A binder for this helix-turn-helix transcriptional regulator, from the Terrabacteria group, had to accommodate two kinds of chemistry on one face. The target's helices presented arginines among tyrosine and other polar groups, which are costly to remove from water, while a neighbouring loop and strand exposed methionine, proline and valine.

The target sequence was: MAATSKNAARTTTAAHVKNPSPCLASADPSVTGSGCALRRVLDAVGGKWKILLIVALSQADELRYGELRRLVFGITNTMLAASLRELEADGLVLRTQYAEMPVRVEYSLTPQARELVPILMQLRDWGEKNL

The starting design, a 74-residue minibinder, was: SGEEKEKEEKAYELALENLYVWLKEKKGKVSLEEARDMFNDLVYIMFYNLGGDPIFSEEYFEKAKKLLEEVRAQ

All complexes described here were modelled, and the binding outcomes were predicted from them rather than measured. Each round compared one change with the parent, meaning the best design up to that point, and only improvements were carried forward.

The first round tested V21F in the binder's first helix, where valine rested against target Met101 and Pro102. Relative to the parent, the predicted interaction was neither stronger nor weaker. Phenylalanine kept only the Met101 contact, so its extra bulk apparently added nothing useful.

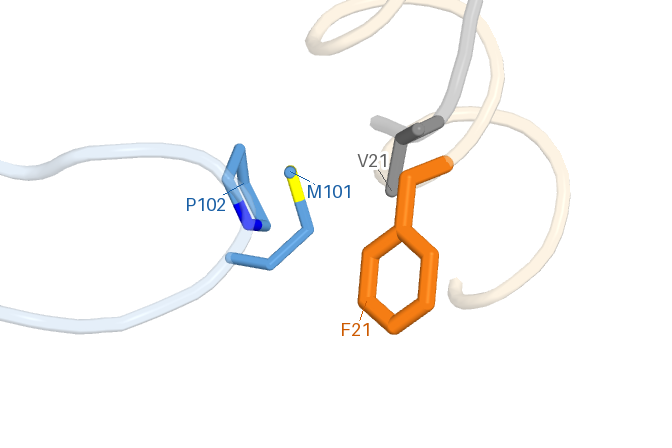
V21F, with the old side chain in gray, the new one in orange, and target Met101 and Pro102 in blue. In every panel, a dashed line is a polar contact in that particular model; the text goes by what most predictions agree on, which may be fewer bonds.

G52L replaced a binder loop glycine that only grazed target Arg85. The change was a predicted gain for binding and entered the parent. Leu52 hydrogen-bonded to Arg85 through its backbone, suggesting that a residue less flexible than glycine helped position the loop.

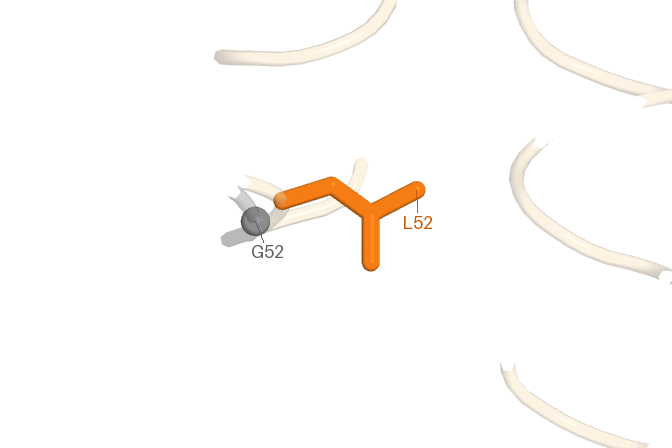
G52L in the binder loop, with no target residue near enough to be drawn.

E25T altered a first-helix glutamate at the fringe of target Met101 and Pro102. In the prediction, it left complex formation essentially unaffected. Threonine made no persistent contact, and there had probably been little to lose.

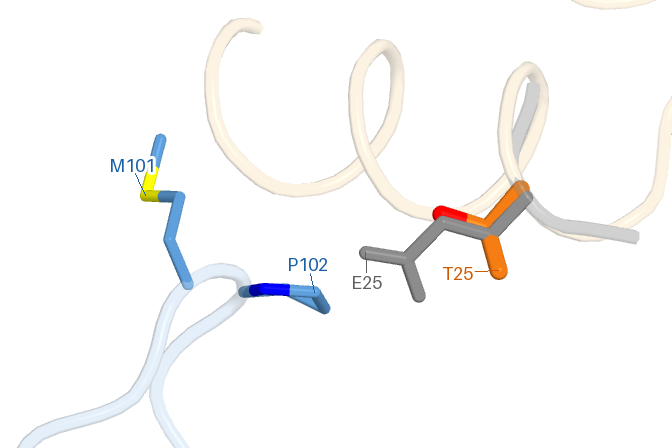
E25T beside target Met101 and Pro102.

N18M replaced a first-helix asparagine that lay against target Met101 and Pro102 and hydrogen-bonded to the backbone of Val103. With methionine installed, the design was predicted to be an inferior binder. Met18 touched all three residues but lacked the hydrogen bond, a likely cause of the decline. Binder Met46 also lost target Val103, and binder Asn49 lost its bonds to target Arg95 and Gln97, although a hydrogen bond of the starting model, from binder Tyr44 to target Tyr107, reappeared.

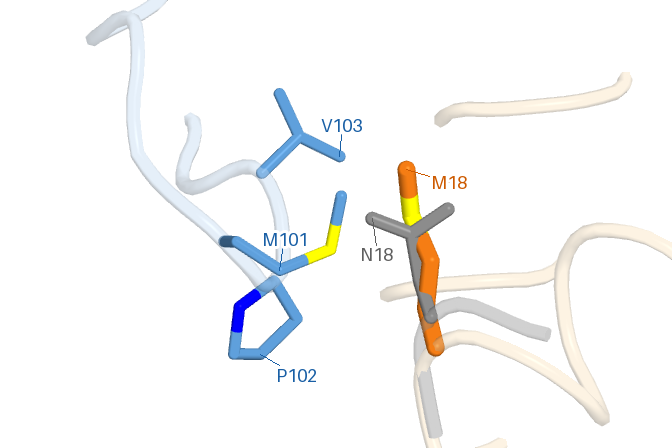
N18M with target Met101, Pro102 and Val103.

N18I put a branched hydrocarbon in place of the same backbone-bonding asparagine. The computed verdict was a large loss. Isoleucine touched Met101 and Pro102 but not Val103, and the shifts elsewhere matched those seen with methionine. Its branching may have added a poor fit to the missing hydrogen bond.

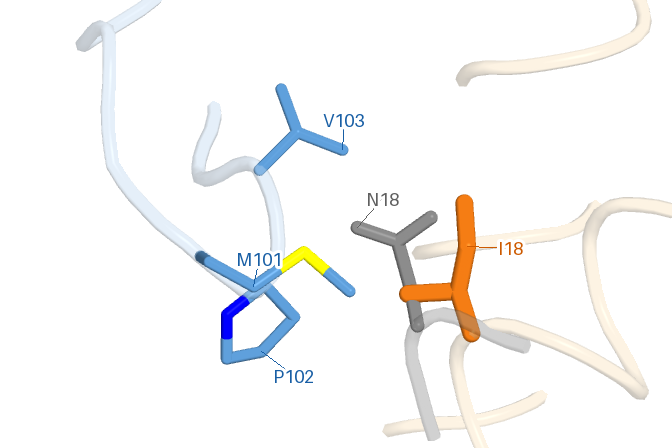
N18I with target Met101, Pro102 and Val103.

F56Y added a hydroxyl to a binder loop ring that leaned on target Asn77. This made the modelled interaction weaker than the parent's. The Asn77 contact survived and binder Tyr44 regained its bond to target Tyr107, so the contacts did not explain the decline.

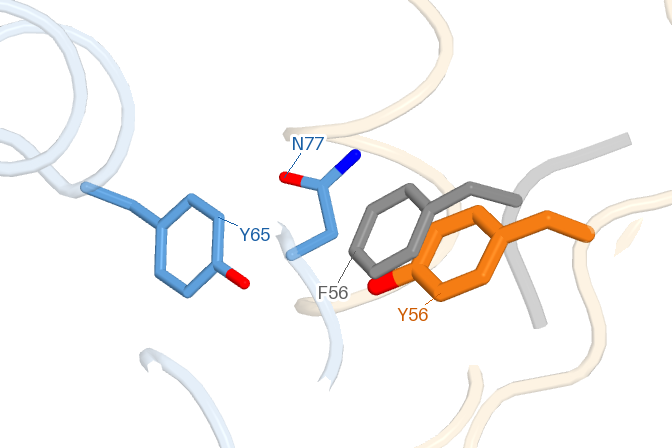
F56Y near target Tyr65 and Asn77.

M38S shortened a methionine in the binder's second helix that only brushed target Arg64. It was predicted to be binding-neutral. Serine had no lasting target contact, consistent with a peripheral position, and the bond from binder Tyr44 returned without evident benefit.

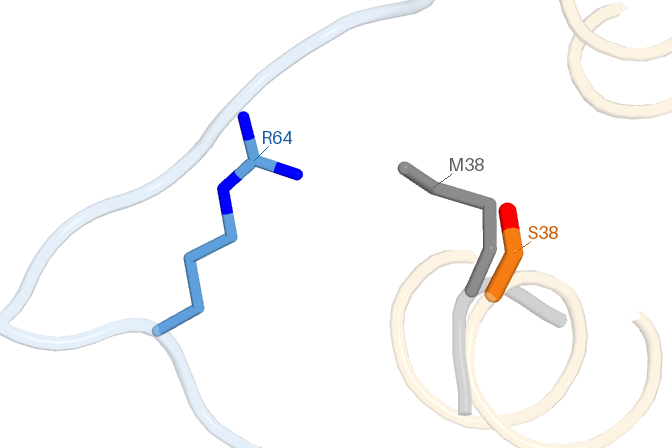
M38S beside target Arg64.

D37E lengthened a second-helix aspartate that formed a salt bridge with target Arg70. Complex formation was expected to remain about the same. Glutamate preserved the bridge, suggesting that either length could deliver the charge, and binder Tyr44 again bonded to target Tyr107.

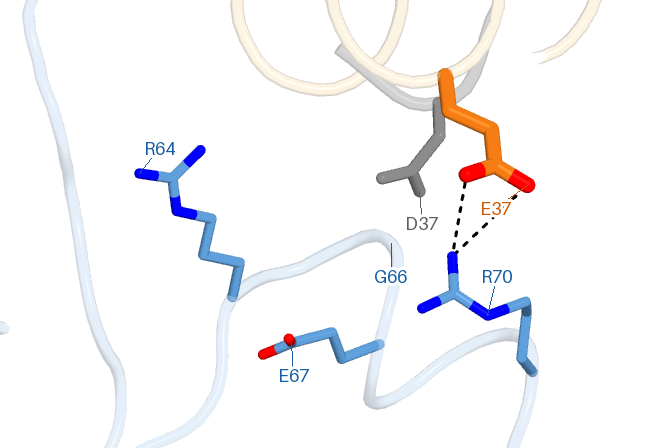
D37E with target Arg64, Gly66, Glu67 and Arg70.

Y44E exchanged that second-helix tyrosine, which lay against target Tyr65, Ala81 and Tyr107, for an acid. With glutamate installed, the design was predicted to be a far superior binder, and it became the parent. Glu44 kept the Tyr65 contact and hydrogen-bonded to Tyr107, while binder Asn49 lost its bond to target Arg95. A carboxylate plausibly suited the nearby target arginines better than a ring did, although this model showed no salt bridge from Glu44.

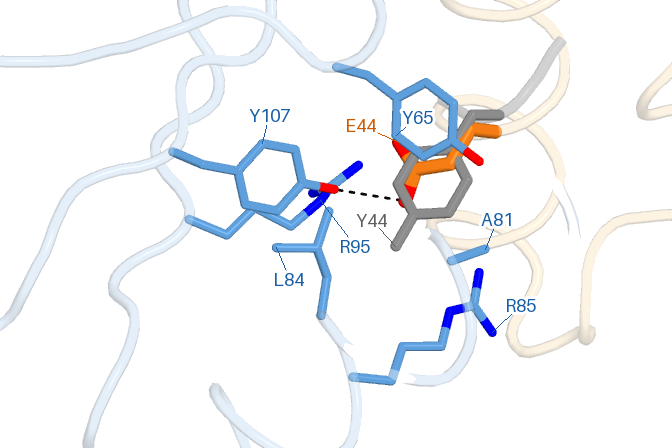
Y44E among target Tyr65, Ala81, Leu84, Arg85, Arg95 and Tyr107.

W22L reduced a first-helix tryptophan that sat against target Pro102. The predicted verdict was a large loss. Leucine still reached Pro102, and binder Val21 shifted from target Met101 to Pro102. Proline associates favorably with aromatic faces, and the smaller aliphatic group probably could not replace the broad indole.

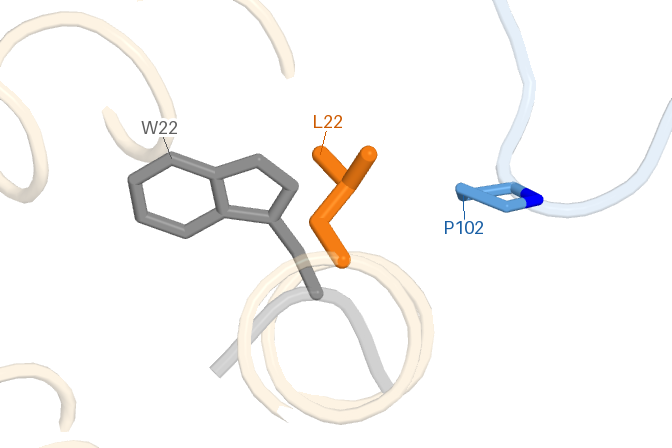
W22L against target Pro102.

I45R introduced a charge where a second-helix isoleucine met target Val103 and Val105. Relative to the parent, it made the computed interaction far weaker. The complex could not be modelled reliably, so no new contacts could be assigned. A long cationic side chain was presumably ill suited to two valines, especially with target Arg95 nearby.

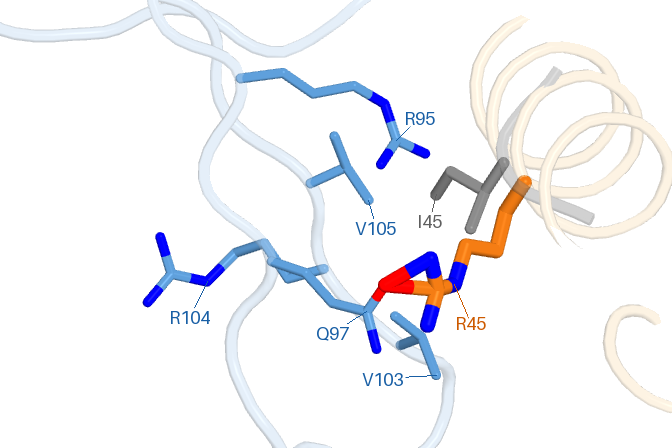
I45R with target Arg95, Gln97, Val103, Arg104 and Val105.

N18W returned to the binder asparagine that touched target Met101 and Pro102 and bonded to the Val103 backbone. It was a large predicted loss for binding. Tryptophan kept the first two contacts without the hydrogen bond, and binder Met46 again lost Val103. A new salt bridge from binder Glu44 to target Arg95 did not compensate. All three replacements thus pointed to a need for the small amide.

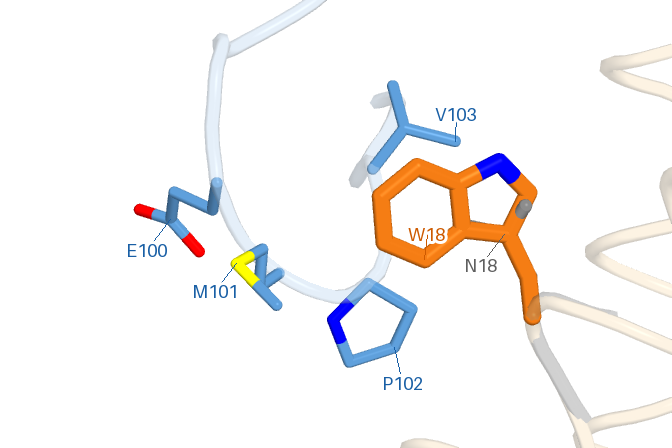
N18W with target Glu100, Met101, Pro102 and Val103.

E25L placed a nonpolar residue where the binder's glutamate skirted target Met101 and Pro102. The prediction left complex formation much as before. Leucine made only glancing contact with the same pair, and together with the threonine result this suggested a position too remote to matter.

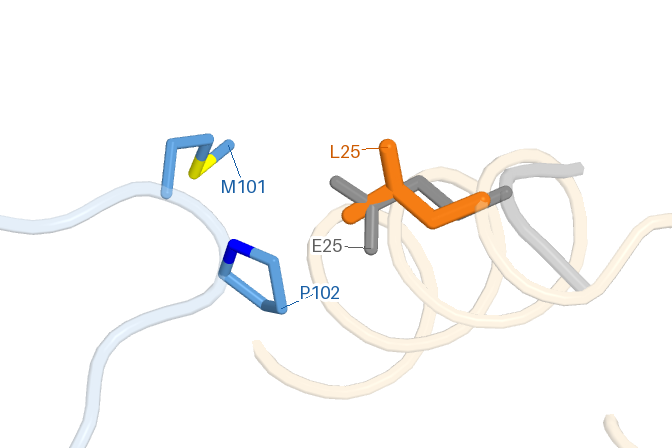
E25L beside target Met101 and Pro102.

Y48H changed a second-helix tyrosine that lay across target Arg85, Glu88 and Arg95 and hydrogen-bonded to Glu88. The resulting design was expected to be an inferior binder. Histidine retained the hydrogen bond and both arginine contacts but no longer nestled against Glu88, while binder Asn49 recovered its bond to Arg95. The smaller ring probably covered this surface less well.

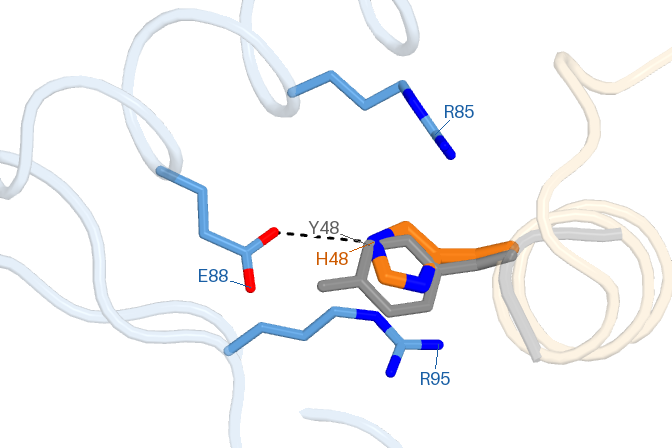
Y48H with target Arg85, Glu88 and Arg95.

Y48S removed altogether the ring that spanned those three target residues. The computed verdict was a large loss. Serine scarcely reached Arg95, and the backbone bond from binder Leu52 to target Arg85 disappeared. The decline from tyrosine through histidine to serine suggested that ring area and reach mattered, and that a hydroxyl alone was insufficient.

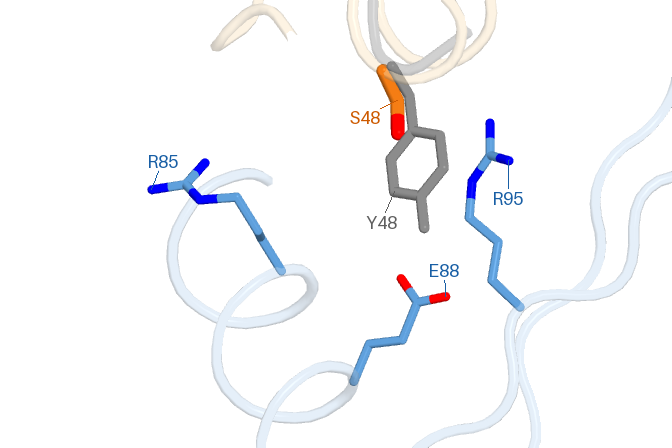
Y48S with target Arg85, Glu88 and Arg95.

F56Y was tested again in the parent carrying Glu44, where the phenylalanine touched both Tyr65 and Asn77 of the target. It once more made the predicted interaction weaker. Tyrosine kept the Asn77 contact and exchanged its packing against Tyr65 for a hydrogen bond. In both backgrounds, the cost of partly removing the hydroxyl from water may have exceeded any return.

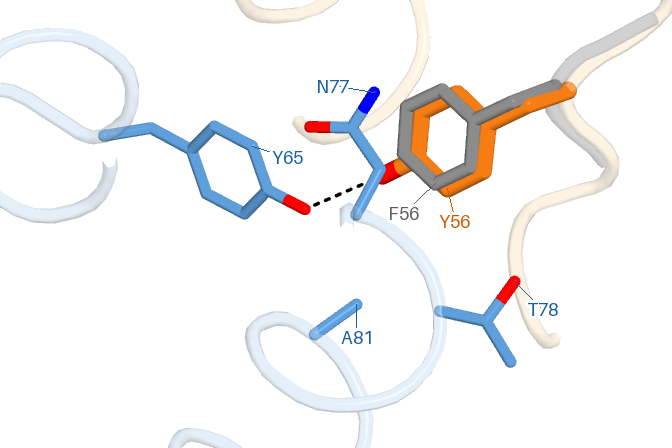
F56Y with target Tyr65, Asn77, Thr78 and Ala81.

D41E extended a second-helix aspartate that, in this parent, hydrogen-bonded to the backbone of target Gly66. The change was a predicted gain for binding and was retained. Glutamate kept that bond, settled against target Arg64 and Tyr65, and formed a salt bridge with Arg64. The extra methylene apparently let one side chain serve both the backbone and the arginine.

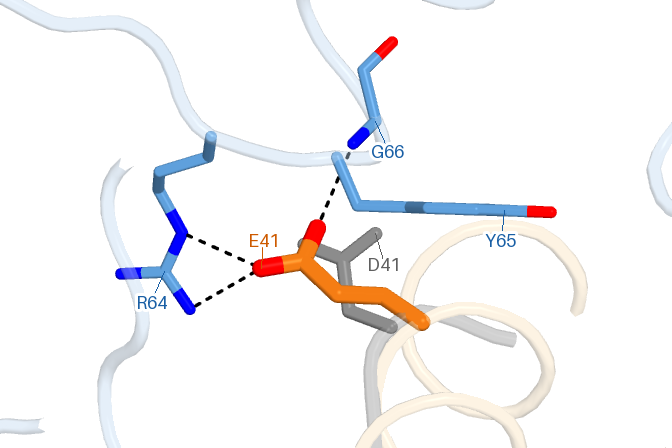
D41E with target Arg64, Tyr65 and Gly66.

The best design of the series was therefore D41E+Y44E+G52L. It was predicted to bind far better than the starting design, and its interface was modelled with confidence.

Its sequence was: SGEEKEKEEKAYELALENLYVWLKEKKGKVSLEEARDMFNELVEIMFYNLGLDPIFSEEYFEKAKKLLEEVRAQ

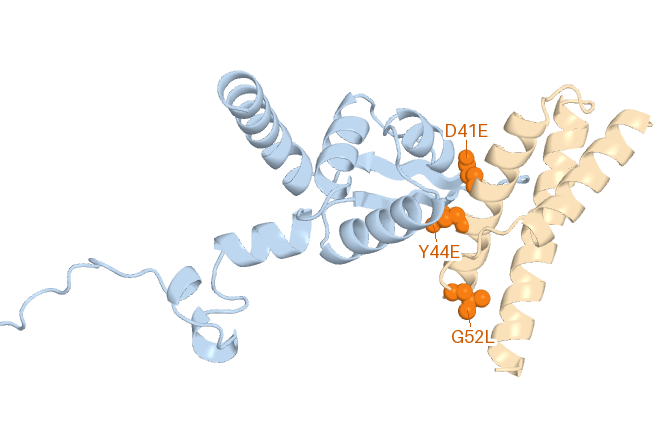
The final complex, with the target in pale blue, the binder in pale orange, and the side chains of D41E+Y44E+G52L as orange spheres.

Taken together, the predictions favored a binder matched to each part of the site. Against the target's nonpolar loop and strand, they favored a small amide at binder position 18 to bond with the backbone, a broad aromatic face at 22 and a hydrophobic side chain at 45. Toward the arginine-rich surface, they favored glutamate at binder positions 41 and 44 and a full tyrosine ring at 48. In the binder loop, leucine was preferred to glycine at 52 and phenylalanine to tyrosine at 56. Binder Asn40, Met46, Asn49, Asp53 and Pro54 also contacted the target but were never varied, whereas positions 21, 25, 37 and 38 tolerated the changes tried. The models argued against replacing the amide at 18 with hydrophobic bulk, shrinking the rings at 22 or 48, adding a hydroxyl at 56, or placing arginine at 45 against the target's valines.